# Editing an Antibody Fv Against a DUF4183 Domain Protein

## The target and its site

The target is a DUF4183 domain-containing protein from Peribacillus; the label marks a domain of unknown function. Its sequence, which may be one domain of the protein, is:

Target: MPKRVVAYEFYAVANGCQRVFVEEDGITDIEKQVIPDPAKVSYMNLFINGVLQPHDNYTVEAGKLTLNTVDAPITGTPIILQTIII

The site combines strand residues (Ala12 to Ala14, Val20 to Val22, Gly76), loop residues (Asn15 to Arg19, Ile27, Thr28, Thr75) and a short helical stretch with two acids, Glu24 and Asp25. It therefore offers greasy patches, open backbone and charge close together.

The binder is an antibody Fv, a heavy chain (H:) paired with a light chain (L:), each numbered sequentially from its first residue.

Starting binder: VH: EVQLVESGGGLVQPGGSLRLSCAASEFDIDEYMMSWVRQAPGKGLEWVSVISFDGSIKYADSVKGRFTISRDSSKNTLYLQMNSLRAEDTAVYYCARSRLNPGFGYWGQGTLVTVSS VL: DIQMTQPPSPLFASVGDRVTITCRASQSIFNFLAWYQQKPGKAPKLLIYKASSLRSGVPSRFSGSGSETEFTLTISSLQPDDFATYYCQQALSAEATFGQGTKVEIK

In silico complex, binder last:
Amino acid sequence: MPKRVVAYEFYAVANGCQRVFVEEDGITDIEKQVIPDPAKVSYMNLFINGVLQPHDNYTVEAGKLTLNTVDAPITGTPIILQTIII
Amino acid sequence: EVQLVESGGGLVQPGGSLRLSCAASEFDIDEYMMSWVRQAPGKGLEWVSVISFDGSIKYADSVKGRFTISRDSSKNTLYLQMNSLRAEDTAVYYCARSRLNPGFGYWGQGTLVTVSS
Amino acid sequence: DIQMTQPPSPLFASVGDRVTITCRASQSIFNFLAWYQQKPGKAPKLLIYKASSLRSGVPSRFSGSGSETEFTLTISSLQPDDFATYYCQQALSAEATFGQGTKVEIK
């Protein structure tokens, strides 16, 4: 039997400098932008320019996403954190 | 209310140095992007430098290698160290606060820097 | 760098006029465009962000439109308090850039 899956997104556009993102940084004109506590979700995916990131490349805390890479994403790059609750 | 107060402007000879300060109140500068924006007399606005709340820094090409942005969290104060000053650096210097992509919501009153013989 | 271009200053207008100021970006900035009002001896004041979002406390006669590379600030009925210089600014890059400014002067 299929299980119910709930998905949330946090969507931001990179400015070429910032590597730490909070919920206020998300695009608000589509829907509520949420960065949940990782202890309360089943799985997280981070996409930078549509490319799935290894977990070593980022850290999530409730309300905060930190990119652990050397360089910030280039200006205009979509940043999407998807969280999944099964 | 959010306030930004710049100080440290003055008259300096070409090749000289000045340090500008921007004292912030009613918010923590470590939680925002903080920028210096300047305006030469009778001219438009020119962005100078930014320090993001994560400590990442960018400079305008016209000031790279001569200017250094920094902050002191214990004093809630933003700084601009200006070295090797030139006549074209003459301007009112504003500090300004932003977040990702919304523009500069809060500005100080500005401090005048004049570079002249 | 992303270059921002505004029409030549000054723009002459009378109280009650509909005033339109344009701004062009050298590349797409999506909707990350801010408009500022500045009066002599004062710091700029943010009017509009994300191309069309009116900042709290700004009169409703101000509106913004556009996306990508072409943007417009509109004042629906010019008031005496609106004679000022208006700047656009791309807010996509952390390395902000401003238009040259458009001064609105009394006709």

In the starting model, H:Phe53 and H:Asp54 sit over target Gln18 and Val20, and H:Asp54 also hydrogen-bonds to the backbone of Arg19 and Val20. H:Arg99 forms a salt bridge with target Asp25, beside H:Leu100, which packs against Asn15, Phe21 and Asp25. On the light chain, Phe32 covers target Val13 and Ile27, while Ala94 pairs backbone to backbone with Asn15.

All structures and binding outcomes here are computed from predicted interfaces; none has been measured. Each mutant is compared with the current lead, at first the starting binder.

## H:S56Y/H:N101Y

H:Ser56, in CDR-H2, hydrogen-bonds to the backbone of target Cys17 and to Arg19, and packs on Cys17. H:Asn101, in CDR-H3, only grazes Val13. If this binder is edited by S56Y/N101Y, it is predicted to bind the target less strongly, so the current lead stays. Tyr56 keeps only the packing on Cys17, while Tyr101 hydrogen-bonds to the backbone of Val13 and packs on Asp25, Gly26 and Ile27. The new contacts probably do not repay the polar ones lost at 56, though the pair cannot be separated.

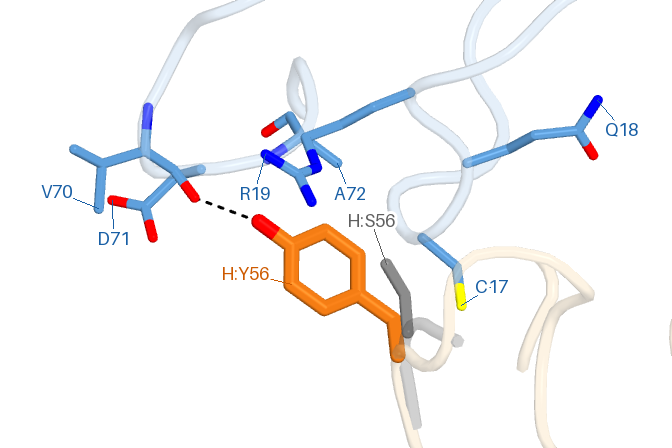
Close-up of H:S56Y near target Cys17, Gln18 and Arg19, with the old side chain gray, the new one orange and target residues blue. In every panel, a dashed line is a polar contact in that particular model; the text goes by what most predictions agree on, which may be fewer bonds.

## L:K50V

L:Lys50, in CDR-L2, lies at the edge of the interface, with only a marginal contact to target Gly26. What K50V does, basically, is leave predicted binding about as it was, and the current lead is kept. Val50 has no steady target contact. A shorter, uncharged side chain probably matters little where so little was touched.

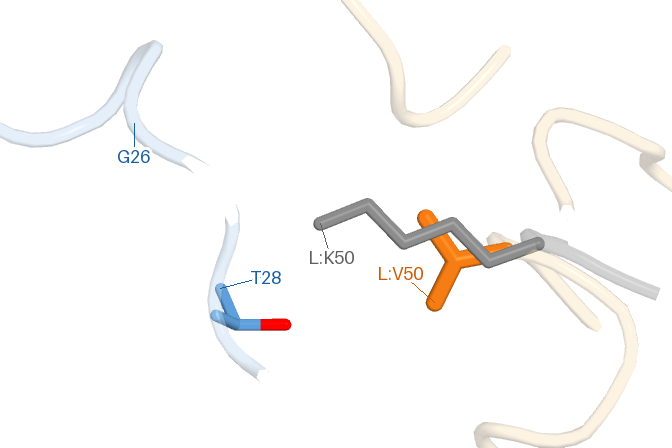
Close-up of L:K50V near target Gly26 and Thr28.

## L:S93T

L:Ser93, in CDR-L3, lightly touches target Asn15 and Thr75. The replacement adds one methyl group. Status of S93T: predicted affinity far below that of the current lead, which is retained. The model settles on no reliable placement for this mutant, so its contacts cannot explain the fall. The extra bulk may be poorly tolerated here.

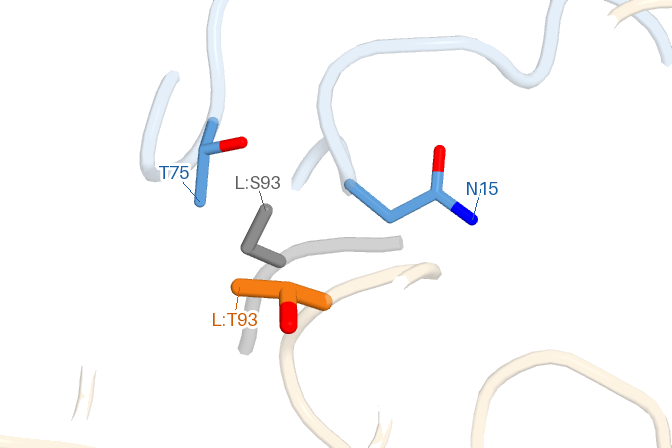
Close-up of L:S93T near target Asn15 and Thr75.

## L:K50H

This mutant returns to L:Lys50 and its faint contact with target Gly26, now with an aromatic ring as the replacement. Scoring K50H suggests roughly unchanged binding to the target, and the current lead stays. His50, like Val50, makes no steady contact, which fits a position that contributes little.

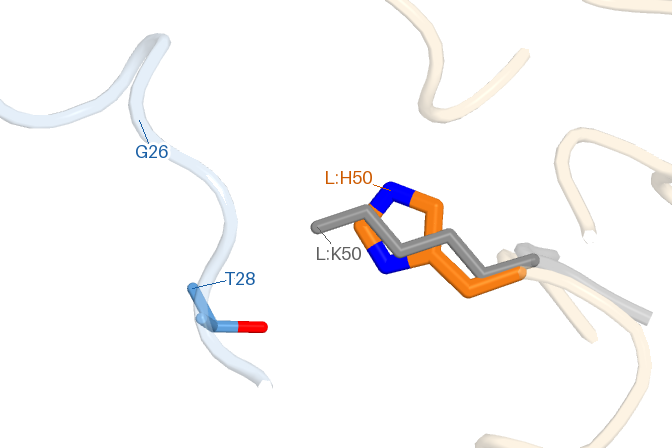
Close-up of L:K50H near target Gly26 and Thr28.

## H:F53Y/H:S56N

Both residues are in CDR-H2. H:Phe53 packs on target Gln18 and Val20; H:Ser56 hydrogen-bonds to Arg19 and to the backbone of Cys17, on which it also packs. Judged against the current lead, the F53Y/S56N mutant's predicted hold on the target is neither clearly firmer nor looser, and the lead stands. Tyr53 keeps the aromatic packing. Asn56 keeps its Cys17 contacts but loses Arg19, while H:Asn101 gains a hydrogen bond to the backbone of Asp25. Similar chemistry at both positions probably explains the even result.

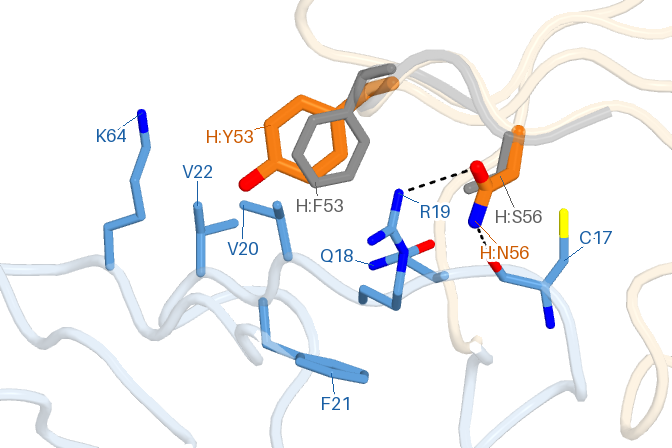
Close-up of H:F53Y and H:S56N near target Cys17, Gln18, Arg19 and Val20.

## H:D54Y

H:Asp54, in CDR-H2, hydrogen-bonds to the backbone of target Arg19 and Val20 and packs on Val20. If this binder is edited by D54Y, it is expected to bind the target less strongly; the current lead is unchanged. Tyr54 packs on Val20 and Thr66, but both hydrogen bonds are gone. The larger ring probably does not make up for the lost acid.

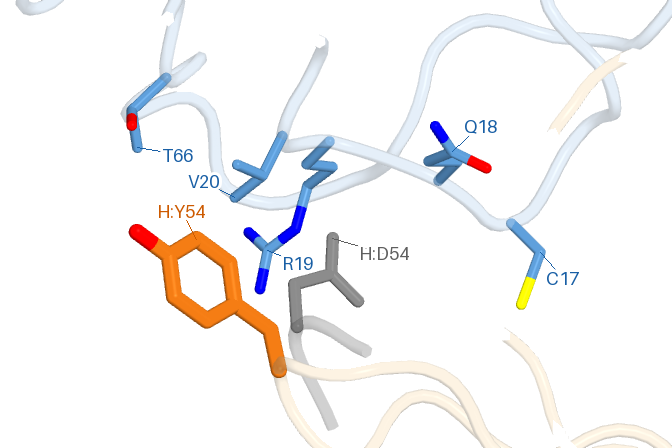
Close-up of H:D54Y near target Arg19, Val20 and Thr66.

## H:N101T/L:F30W

H:Asn101 barely reaches target Val13, and L:Phe30, in CDR-L1, barely reaches Gly76. What N101T/F30W does, basically, is reduce predicted binding, so the current lead remains. Thr101 has no steady contact. Trp30 packs on Val13 and Ile27, but neighboring L:Phe32 loses its own packing on Ile27. The large ring may simply take over a surface already covered, though N101T could also contribute.

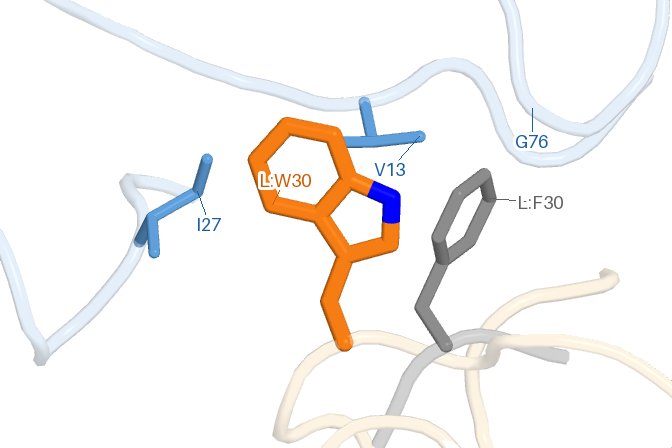
Close-up of L:F30W near target Val13, Ile27 and Gly76.

## L:F30Y/L:A94L

L:Phe30 again starts with its slight contact to target Gly76. L:Ala94, in CDR-L3, shares a backbone-to-backbone hydrogen bond with Asn15 and packs on Asn15 and Cys17. Status of F30Y/A94L: predicted affinity much diminished versus the current lead, which is kept. Neither new side chain is placed reliably, so the contacts give no explanation. Leucine's added bulk beside Asn15 is one suspect, but the pair does not isolate it.

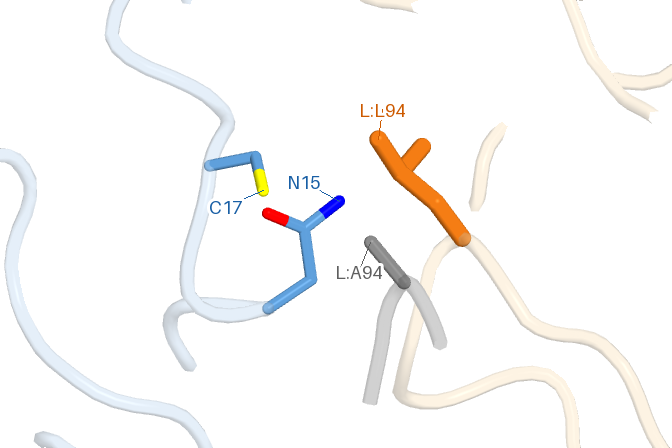
Close-up of L:A94L near target Asn15 and Cys17.

## H:G105F/L:F30Q

H:Gly105, late in CDR-H3, has no steady target contact, and L:Phe30 has only its touch on Gly76. Scoring G105F/F30Q suggests better binding to the target, and this mutant becomes the current lead. Phe105 still touches nothing on the target. Gln30 brushes Val13 and Gly76, and L:Leu92 now packs on Gly76 as well. These changes are small, and they neither fully explain the gain nor show which replacement brings it.

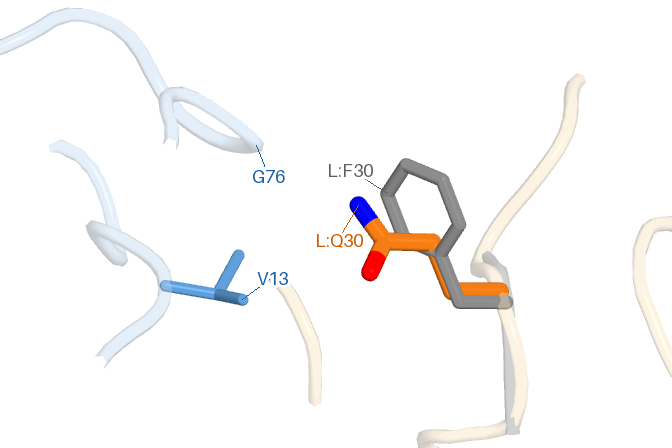
Close-up of L:F30Q near target Val13 and Gly76.

## H:M33T/H:N101Y

In the new lead, H:Met33, in CDR-H1, lightly touches target Asn15 and Gln18, and H:Asn101 lightly touches Val13 and Asn15. Judged against the current lead, the M33T/N101Y mutant's predicted hold on the target is looser, and the lead is kept. Thr33 barely meets Gln18. Tyr101 gains a hydrogen bond to the backbone of Val13 and packs on Val13 and Ile27, while H:Asp54 adds packing on Gln18. The visible contacts increase, so they do not account for the loss.

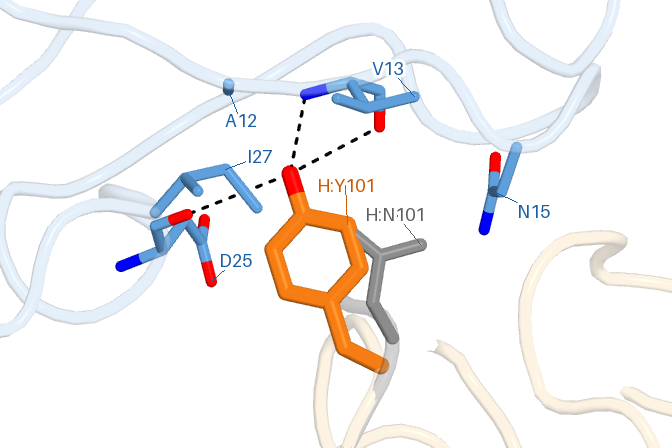
Close-up of H:N101Y near target Val13, Asn15, Asp25 and Ile27.

## H:F53L/H:R99I

H:Phe53 packs on target Gln18 and Val20, and H:Arg99, in CDR-H3, holds Asp25 through a salt bridge. If this binder is edited by F53L/R99I, it is predicted to bind the target about as strongly, and the current lead stays. Leu53 keeps only Val20, and Ile99 trades the salt bridge for packing on Glu24. Elsewhere, H:Asp54 forms a salt bridge with Arg19 but loses its hydrogen bond to the backbone of Val20; H:Ser56 hydrogen-bonds to Arg19, and H:Leu100 makes a backbone hydrogen bond to Asp25. Gains and losses plausibly cancel.

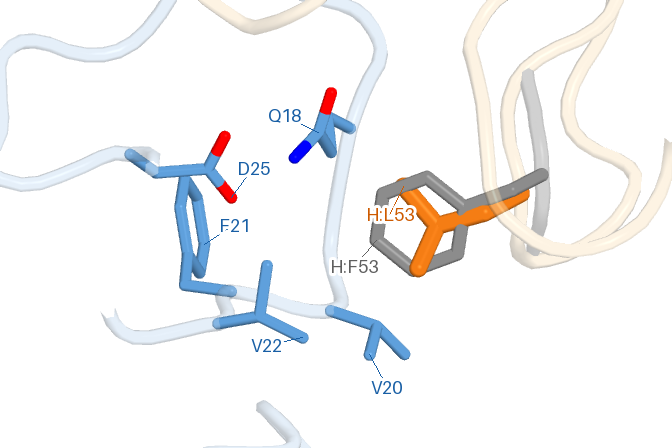
Close-up of H:F53L near target Gln18, Val20 and Val22.

## H:P102S

H:Pro102, in CDR-H3, has no steady contact with the target. What P102S does, basically, is boost predicted binding, and the mutant becomes the current lead. Ser102 touches nothing either, but its neighbor H:Asn101 gains a hydrogen bond to the backbone of target Val13. Losing proline's rigid ring may let the loop settle better, an indirect effect.

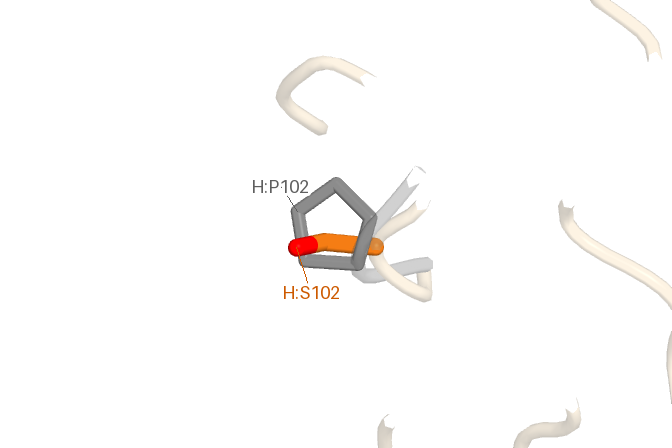
Close-up of H:P102S, with no target residue near enough to be drawn.

## H:S56W/H:L100H

In this lead, H:Ser56 hydrogen-bonds to the backbone of target Cys17 and packs on it, and H:Leu100 packs on Asn15, Phe21 and Asp25. Status of S56W/L100H: predicted affinity diminished versus the current lead, which stays. Trp56 packs on Cys17 and Gln18. His100 packs on Ala14, Asn15, Gln18, Phe21 and Asp25, with hydrogen bonds to Gln18 and the backbone of Val13. L:Gln30 also gains a hydrogen bond to the backbone of Gly76, whereas H:Asn101 loses its bond to Val13. Contact number alone would suggest otherwise; placing a more polar ring among greasy neighbors may carry a cost.

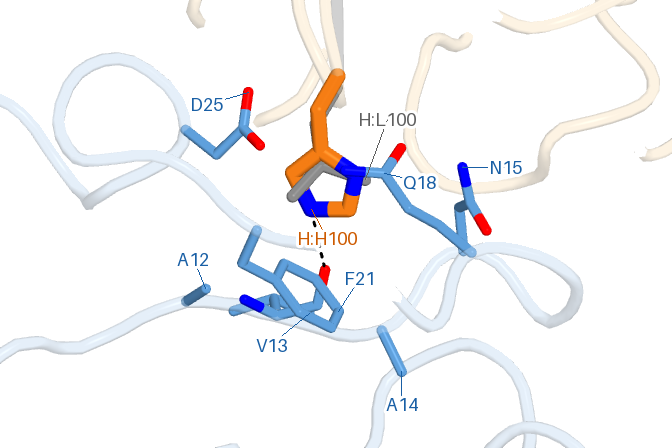
Close-up of H:L100H near target Val13, Asn15, Gln18, Phe21 and Asp25.

## H:M33N/H:S56G

H:Met33 has slight contacts with target Asn15 and Gln18; H:Ser56 hydrogen-bonds to the backbone of Cys17 and packs there. Scoring M33N/S56G suggests better binding to the target, and this mutant becomes the current lead. Asn33 hydrogen-bonds to Gln18, and H:Leu100 now packs on Gln18 too. Gly56 barely meets Cys17. A polar partner for polar Gln18 probably outweighs what is lost at 56, though the two were not tested apart.

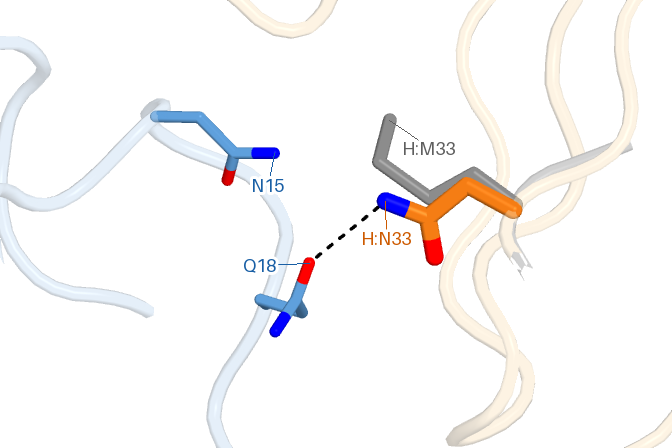
Close-up of H:M33N near target Asn15 and Gln18.

## H:D54I/L:A94V

H:Asp54 packs on target Gln18 and Val20 and hydrogen-bonds to the backbone of Arg19 and Val20. L:Ala94 keeps its backbone pairing with Asn15 and its packing on Asn15 and Cys17. Judged against the current lead, the D54I/A94V mutant's predicted hold on the target is far looser, and the lead is kept. No dependable placement emerges for either side chain. Isoleucine cannot replace the acid's hydrogen bonds, which probably contributes, but the share due to A94V is unknown.

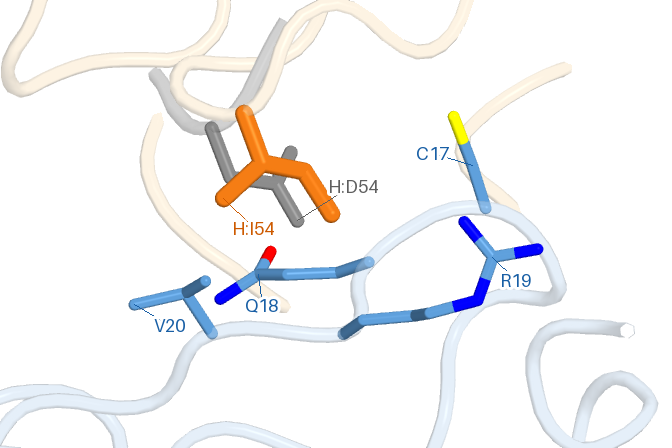
Close-up of H:D54I near target Gln18, Arg19 and Val20.

## L:L92F

L:Leu92, in CDR-L3, packs on target Thr75. If this binder is edited by L92F, it is predicted to bind the target about as strongly, so the current lead stands. Phe92 packs on Thr75 and Gly76, while H:Asn101 loses its hydrogen bond to the backbone of Val13. The wider ring's gain is probably offset by that loss.

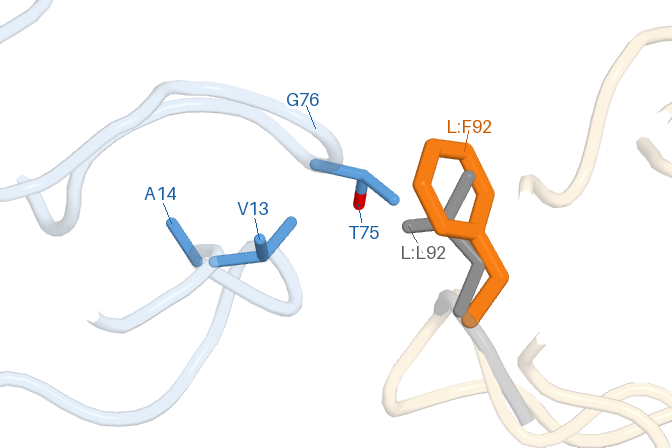
Close-up of L:L92F near target Thr75 and Gly76.

## The final design

The best design overall is the M33N/S56G mutant, which also carries H:P102S, H:G105F and L:F30Q. Its predicted binding is far better than the starting binder's.

Final binder: VH: EVQLVESGGGLVQPGGSLRLSCAASEFDIDEYNMSWVRQAPGKGLEWVSVISFDGGIKYADSVKGRFTISRDSSKNTLYLQMNSLRAEDTAVYYCARSRLNSGFFYWGQGTLVTVSS VL: DIQMTQPPSPLFASVGDRVTITCRASQSIQNFLAWYQQKPGKAPKLLIYKASSLRSGVPSRFSGSGSETEFTLTISSLQPDDFATYYCQQALSAEATFGQGTKVEIK

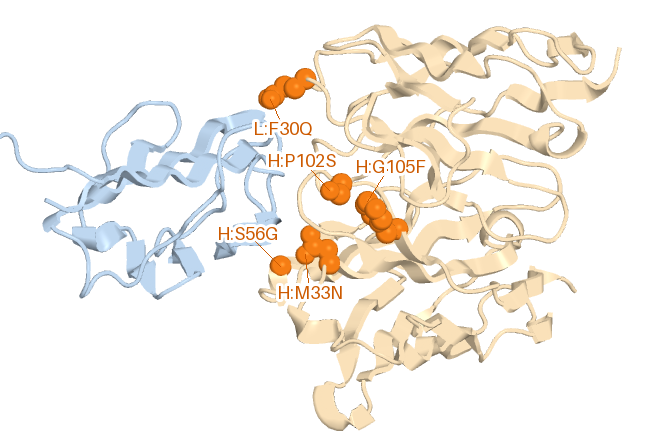
The whole final complex, with the target pale blue, the binder pale orange and the side chains that differ from the start shown as orange spheres.

## What this target wants from a binder

The predictions favor an acid at H:54, where aspartate reaches the backbone of target Arg19 and Val20; tyrosine alone weakens the result. Beside it, H:53 needs a greasy or aromatic side chain over Val20, and phenylalanine, tyrosine and leucine all appear workable. H:100 favors leucine against Asn15, Phe21 and Asp25, since histidine appeared only in a weaker pair.

At H:33, asparagine suits target Gln18, although its gain came alongside S56G. H:56 seems best kept small: tyrosine and tryptophan both appeared in weaker pairs, while asparagine and glycine did not. H:101 favors asparagine, with the same caution about pairs. H:Arg99 suits the acidic Asp25, yet its charge is not proven essential, because R99I sat in a pair that held level.

On the light chain, the predictions favor keeping Ser93, where one added methyl proved very costly, and Ala94, where larger residues appeared only in pairs that fell sharply. L:Phe32 covers Val13 and Ile27 but was never varied. L:92 accepts leucine or phenylalanine, and L:50 tolerates change. At L:30, glutamine came with a gain, while tryptophan and tyrosine came with losses, always in pairs.

Finally, more contacts did not always mean better predicted binding, and P102S improved it without touching the target. The main things to avoid are bulk at tight positions and the loss of H:Asp54.